Biochemist: The starting design is a nanobody against a Spo0E-like sporulation regulatory protein from Peptoniphilus.

Target: MDKVLTEKYNRGRRLIKELNEVLDRYQKLQFYIDTDQETDKATKIVLETQARIMREYINILTKRLENTEY

Starting nanobody: QVQLQESGGGLVQAGGSLRLSCAASGRTFIIYSIGWFRKAPGKEREFVAAIILFTGSTYYADSVKGRFAFSRDNAKNTVYLQMNSLKPEDTAVYYCVASRVVPENVRDDDEYQYWGQGTQVTVSS

Predicted structure:
């Protein structure tokens, strides 16, 4: 029982760590997209697509975390 | 830096309602969660409510559950806390708080990096 609770706790903490890493990268990418004036149009579309994918990943990871009890 | 401005406090009779607003301003950073804490004289600061902006999931202190509710206006970067059926024990300074990171516990005040100056809510009998 103690081992099972420890493993559940550790999975939750790893999920928080990954979510924070993705959130940090997403914030930096969004800041770059919002402030860059030199990147060509085609490249900017790719970066905007990447940002939308990262936002959805953050949403899903957030839902998984909310379903993990501590 | 993110700056939080509360509004909507005031004096109200017991059983009445108020709607608190929290507007974020300054350079745009992505905020993960917004919450409310309150401090009454002679009492420790306590958690009231939190919302996770990515999912809309809400958390409430037991003492306010069913009486308080979040809503938001994404166009204005503003969240609202509707406070119904107010009681004298709800009297406090209410602080809006925000986190840019995932909190391990939304109820802990040390999980929030940004704090407003507070708005007074007074509920008379």
């Amino acid at each position: 029982m103690d081992k099972v609770l420890t493993e559940k706790y550790n999975r939750g903490r790893r999920l928080i760590k990954e979510l924070n890493e993705v959130l940090d990268r997403y914030q930096k990418l969004q800041f770059y997209i919002d402030t860059d004036q030199e990147t060509d149009k085609a490249t900017k579309i790719v970066l905007e697509t990447q940002a939308r994918i990262m936002r959805e990943y953050i949403n899903i990871l957030t839902k998984r975390l909310e379903n993990t009890e501590y | 830096q993110v700056q939080l401005q509360e509004s909507g406090g005031g004096l109200v009779q017991a059983g009445g309602s108020l709607r608190l607003s929290c507007a974020a301003s300054g350079r745009t950073f992505i905020i993960y969660s917004i919450g409310w804490f309150r401090k009454a004289p002679g009492k420790e600061r306590e958690f009231v409510a939190a919302i996770i902006l990515f999912t809309g999931s809400t958390y409430y202190a037991d003492s306010v559950k069913g009486r308080f509710a979040f809503s938001r206006d994404n166009a204005k970067n503003t969240v609202y806390l509707q406070m119904n059926s107010l009681k004298p024990e709800d009297t406090a300074v209410y602080y809006c708080v925000a986190s840019r990171v995932v909190p391990e516990n939304v109820r802990d005040d040390d999980e929030y990096q940004y704090w407003g100056q507070g708005t007074q809510v007074t509920v008379s009998s």

Numbering each chain sequentially, how does the binder sit?

Structural biologist: It lies against the target's helices. In CDR1, I30 rests on target Y26 and Q27, with a backbone hydrogen bond to Q27, while Y32 covers target L19 and L23 and hydrogen-bonds to T62. In CDR2, F54 meets target L23, R55 and I58, T55 lies against T62 and K63, and both T55 and S57 hydrogen-bond to E66. In CDR3, V102 nestles against target I16, L19 and N20, with a backbone hydrogen bond to N20, and E104 touches I16. All structures and binding outcomes here are computed, with no measurements behind them.

Biochemist: The first candidate combines F29Y, R100T and V101K. Binder F29 has no stable contact, R100 grazes target L23 and Q27, and V101 grazes N20 and L23. Do these mutations reduce predicted affinity?

Structural biologist: No, they raise it, and this becomes the baseline. Y29 settles against target Q27, and binder F54 gains a backbone hydrogen bond to target N59. T100 and K101 remain marginal. Tyrosine may suit that polar surface, but the mutations arrive together, so none can take the credit.

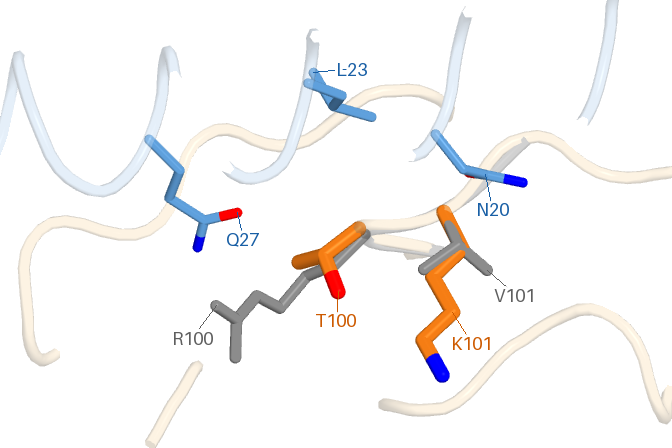
R100T and V101K near target N20, L23 and Q27, with old side chains gray, new ones orange and target residues blue. In every panel, a dashed line is a polar contact in that particular model; the text follows the consensus of the predictions, so the two can differ.

Biochemist: Binder T28 only brushes target Q27 and F31. With T28S, is the binder predicted to become less sticky?

Structural biologist: No, about equally sticky, so the baseline stays. S28 hydrogen-bonds to target D34, but an exposed bond may gain little over bonding to water.

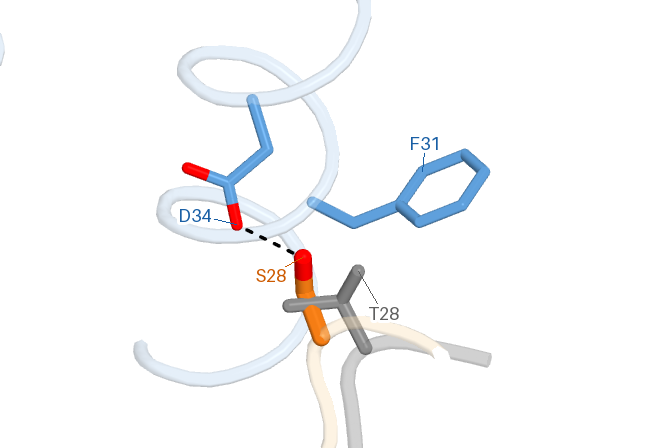
T28S beside target F31 and D34.

Biochemist: Y59 in CDR2 lightly touches target E66. Good or bad for predicted binding: Y59F?

Structural biologist: Bad, by a wide margin. F59 has no lasting contact, and binder F54 loses its backbone bond to target N59. The contacts don't explain so large a drop from removing a peripheral hydroxyl.

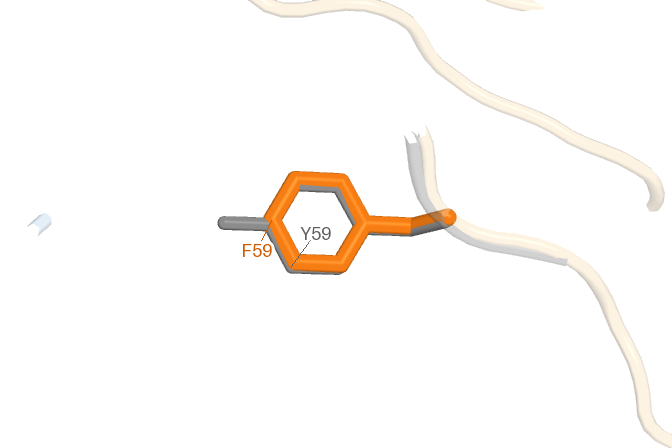
Y59F, with the old binder laid onto the new pose and no target residue close enough to draw.

Biochemist: Next are Y29N, I30L and Y32H. Y29 rests on target Q27, I30 on Y26 and Q27, and Y32 on L23 and T62, hydrogen-bonding to the latter. Does this set reduce modelled affinity?

Structural biologist: Yes, sharply. No reliable binding arrangement emerges, so there are no new contacts to read. Shrinking both tyrosines may strip away too much of CDR1's contact surface, though I can't apportion blame.

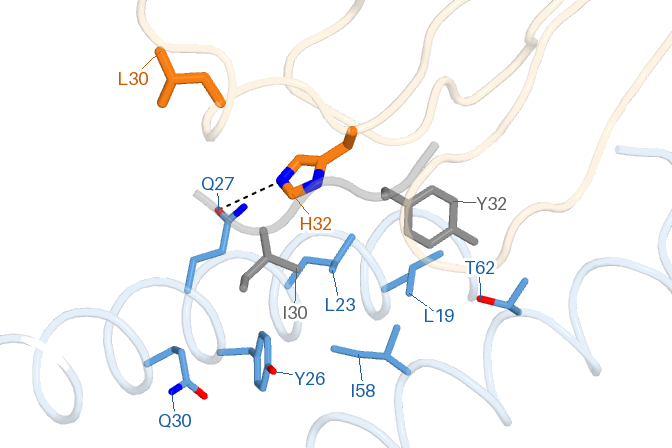
Y32H and I30L among target L19, L23, Y26, Q27 and T62.

Biochemist: Back to binder Y59 and its faint contact with target E66. Is Y59D expected to make the binder less sticky?

Structural biologist: No, about as sticky, and we keep tyrosine. D59 doesn't engage the target, so neither the ring nor that contact seems essential. Since aspartate is tolerated and phenylalanine isn't, the position may prefer a polar group, but that is only an inference.

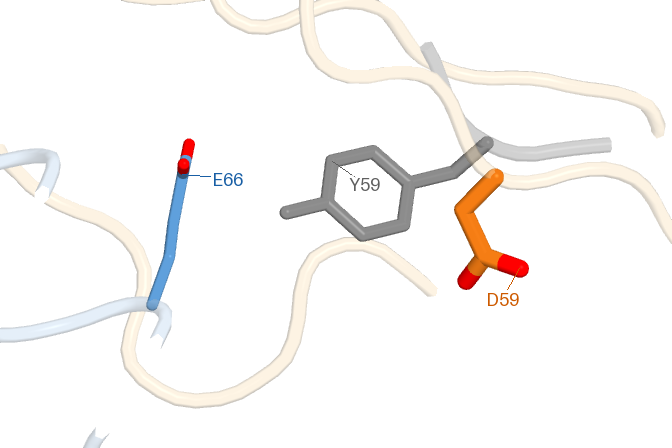
Y59D near target E66.

Biochemist: Binder V102 sits against target I16, L19 and N20, its backbone bonded to N20. Is V102M good or bad for computed binding?

Structural biologist: Very bad. M102 keeps the backbone bond and L19 and reaches target L65, but stops packing against I16 and N20. Binder F54's bond to target N59 also goes. Compact, branched valine probably fits this patch better than a long, flexible chain.

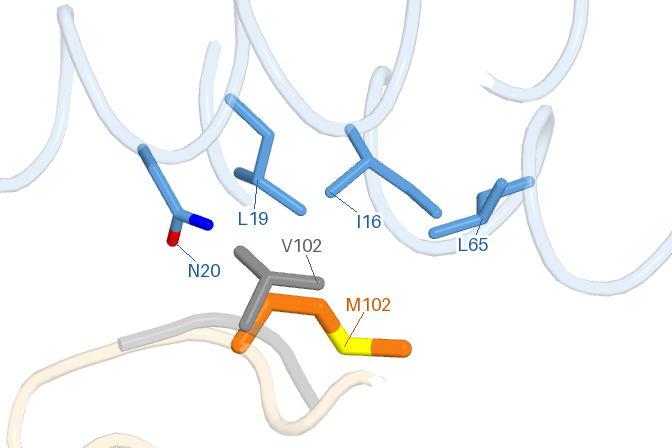
V102M among target I16, L19, N20 and L65.

Biochemist: Now F54I, T55K and E104Y. F54 contacts target L23, R55 and I58 and bonds to N59. T55 lies against T62, K63 and E66, hydrogen-bonding to E66. In the baseline, E104 forms a salt bridge with target R13. Do these reduce predicted affinity?

Structural biologist: Yes, they do. The binder repositions, with I30 moving from target Q27 to R55. I54 only skims target T62, K55 touches E66 without the hydrogen bond, and Y104 trades the salt bridge for contact with I16. Losing either the aromatic packing or the polar links could account for it.

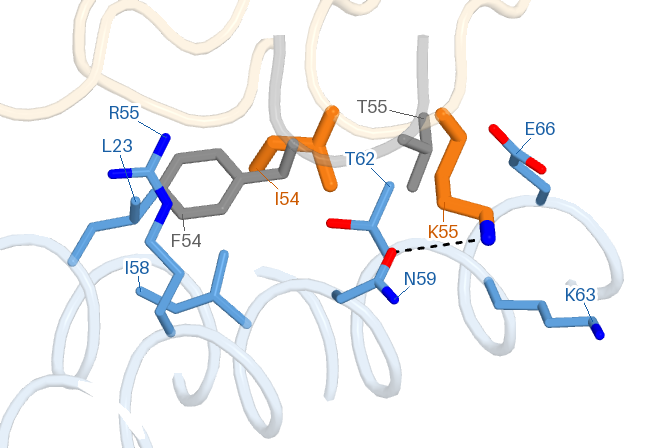
T55K and F54I near target L23, R55, I58, N59, T62, K63 and E66.

Biochemist: Binder Y32 leans on target L23 and hydrogen-bonds to T62. With Y32I alone, is the binder modelled as less sticky?

Structural biologist: Yes, far less, and it finds no convincing placement. Greasiness alone apparently isn't enough here. Isoleucine lacks tyrosine's reach, flat ring and hydroxyl, which likely let one residue serve both a leucine and a threonine.

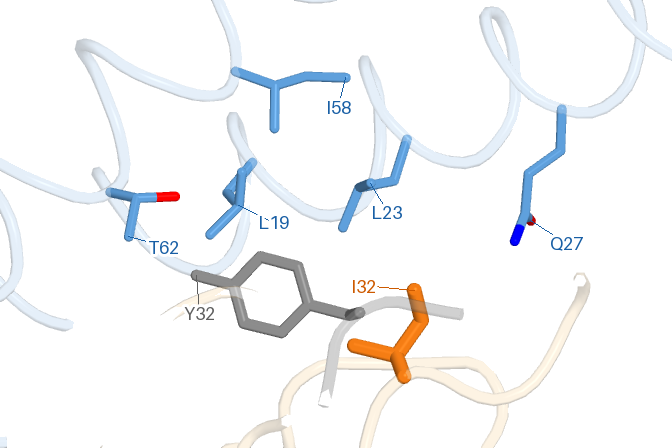
Y32I near target L19, L23, I58 and T62.

Biochemist: Take Y29D, I30V and Y59F together. The old residues touch, in order, target Q27, then Y26 and Q27, and E66 faintly. Good or bad for predicted binding?

Structural biologist: Strongly bad, with no dependable docking. Y59F is already damaging alone, so this says little about the two CDR1 mutations.

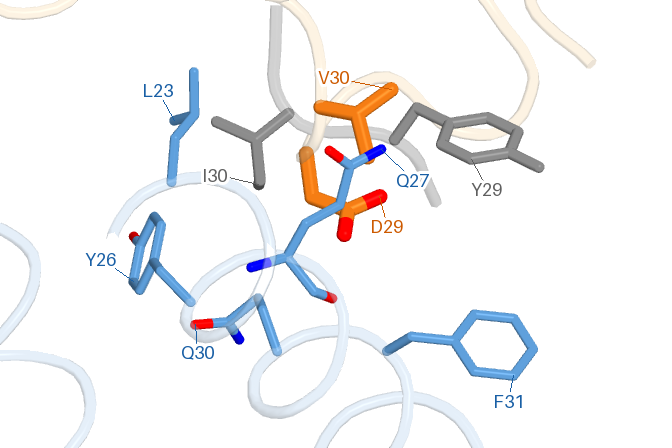
I30V and Y29D, laid onto the earlier design's pose, near target Y26, Q27, Q30 and F31.

Biochemist: Does T28Q, replacing the threonine that brushes target Q27 and F31, reduce expected affinity?

Structural biologist: No, it leaves it about as is. Q28 lies against target F31, and binder T100 gains a backbone hydrogen bond to target Q27, yet the baseline stands. Position 28 looks like a tolerant rim site where extra contacts add little.

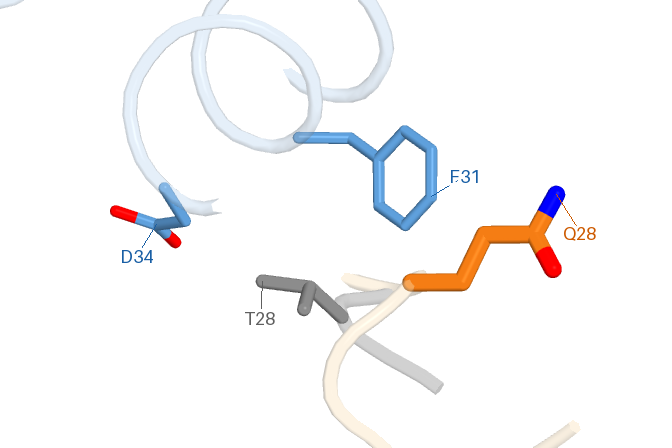
T28Q beside target F31 and D34.

Biochemist: Next come Y32P, S57D and Y59F. Y32 holds target L23 and T62, S57 hydrogen-bonds to E66, and Y59 grazes E66. Is this candidate predicted to be less sticky?

Structural biologist: Yes, less sticky, and it sits differently. P32 hardly reaches target L23. D57 forms a salt bridge with target K8 and a hydrogen bond with Y9, F59 meets V4, and binder T28 engages target Y26, Q30 and D34. Meanwhile binder I30 leaves target Q27, and F54 lets go of I58 and N59. The new contacts apparently don't replace the central ones.

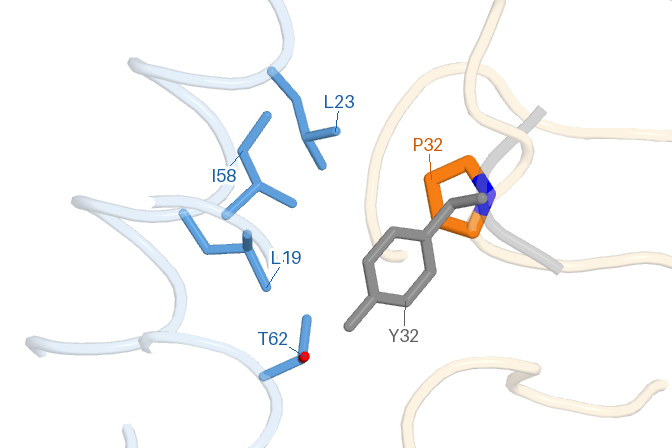
Y32P near target L19, L23, I58 and T62.

Biochemist: Binder T100 just skims target L23 and Q27. Good or bad for modelled binding: T100V?

Structural biologist: Neither, so threonine stays. Valine has nearly the same shape and makes the same glancing contacts, suggesting the hydroxyl matters little.

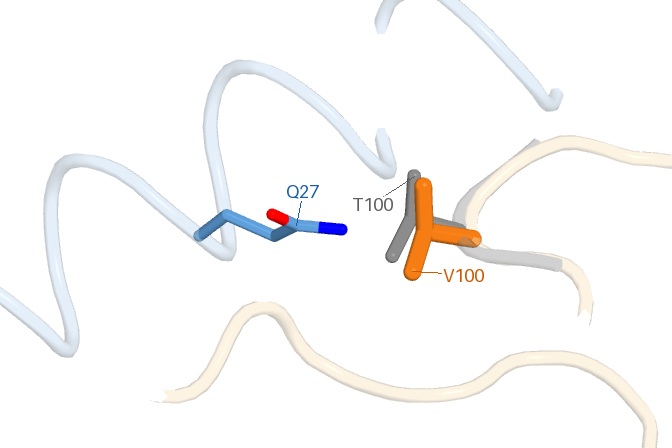
T100V beside target Q27.

Biochemist: Consider R27F, Y32M and F54I. Binder R27 rests on target F31, Y32 holds L23 and T62, and F54 contacts L23, R55, I58 and N59. Do these reduce computed affinity?

Structural biologist: Yes, greatly, and no trustworthy complex emerges. Both rings that meet target L23 are gone, a plausible cause, though R27F can't be judged separately.

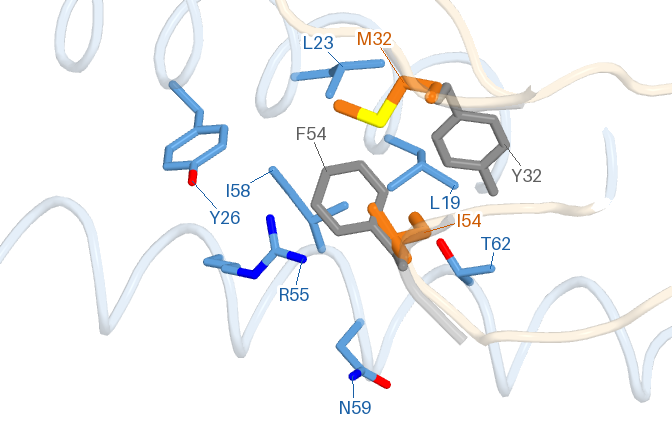
F54I and Y32M, laid onto the earlier design's pose, near target L19, L23, R55, I58 and T62.

Biochemist: What about R27K, Y29R and Y32F? Binder R27 touches target F31, Y29 touches Q27, and Y32 touches L23 and bonds to T62. Is the binder expected to become less sticky?

Structural biologist: Yes, much less. K27 keeps target F31, R29 lies against and hydrogen-bonds to Q30 and forms a salt bridge with D34, and binder T100's backbone bonds to target Q27. But F32 retains only L23, binder I30 loses target Y26, and V102 loses I16. I suspect the missing hydroxyl bond to T62, although this candidate doesn't isolate it.

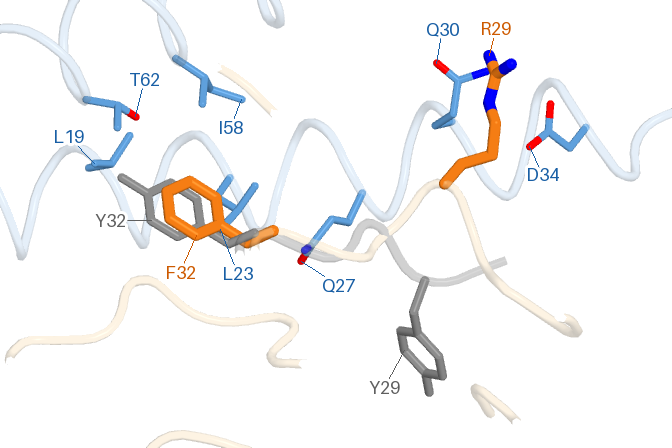
Y32F and Y29R near target L23, Q27, Q30, D34 and T62.

Biochemist: Binder I30 sits against target Y26 and Q27. Is I30S good or bad for predicted binding?

Structural biologist: Good, and it becomes the baseline. S30 gives up target Y26 but stays against Q27 and bonds to it through the backbone. Binder Y29 now also covers target Q30 and F31, and T100 gains a backbone bond to Q27. The smaller side chain may let CDR1 settle closer to the helix.

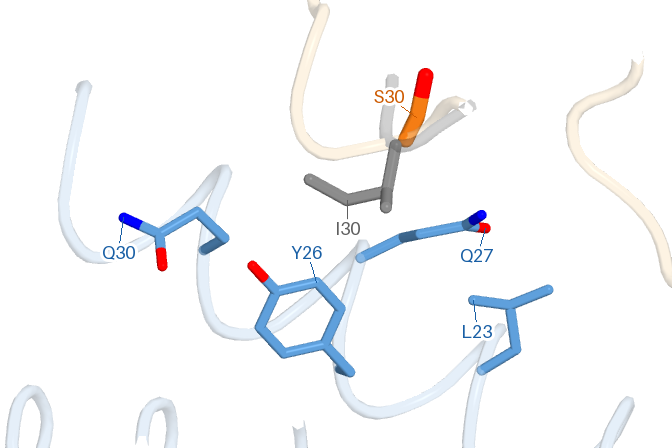
I30S near target L23, Y26, Q27 and Q30.

Biochemist: Now I34M, E104L and Q113N. Binder I34 and Q113 make no consistent target contact, while E104 pairs with target R13. Do these reduce predicted affinity?

Structural biologist: Yes, they reduce it. M34 and N113 stay clear of the target. L104 touches target I16 in place of the salt bridge, and binder V102 loses I16. The lost charge pair is a likely cause, but the other mutations could affect loop shape.

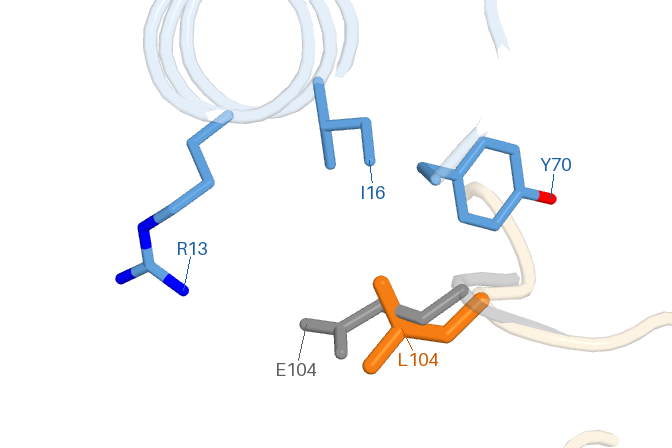
E104L near target R13, I16 and Y70.

Biochemist: Which design comes out best overall?

Structural biologist: The one carrying F29Y, I30S, R100T and V101K. Its predicted binding is far better than the start's, with moderate confidence in the interface.

Final nanobody: QVQLQESGGGLVQAGGSLRLSCAASGRTYSIYSIGWFRKAPGKEREFVAAIILFTGSTYYADSVKGRFAFSRDNAKNTVYLQMNSLKPEDTAVYYCVASTKVPENVRDDDEYQYWGQGTQVTVSS

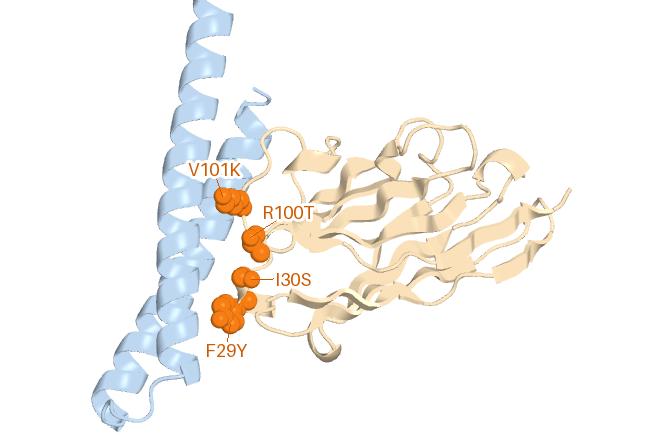
The whole final complex, with the target pale blue, the binder pale orange and side chains that differ from the start as orange spheres.

Biochemist: So what does this target want from a binder?

Structural biologist: The predictions favor close-fitting side chains on the hydrophobic patch, surrounded by polar links. Single mutations support tyrosine at binder 32, spanning target L19, L23 and T62, compact valine at 102, against I16, L19 and N20, and small serine at 30, beside Q27.

With less direct evidence, they favor tyrosine at binder 29 over target Q27, Q30 and F31, phenylalanine at 54 against L23, R55 and I58, small hydroxyl residues at 55 and 57 for E66, and glutamate at 104 for R13. Binder R27 rests on target F31, while positions 28 and 100 tolerate the modest changes tried.

The predictions argue against replacing Y32, lengthening V102 to methionine or putting phenylalanine at 59. They also discourage trading central contacts for new salt bridges at the rim.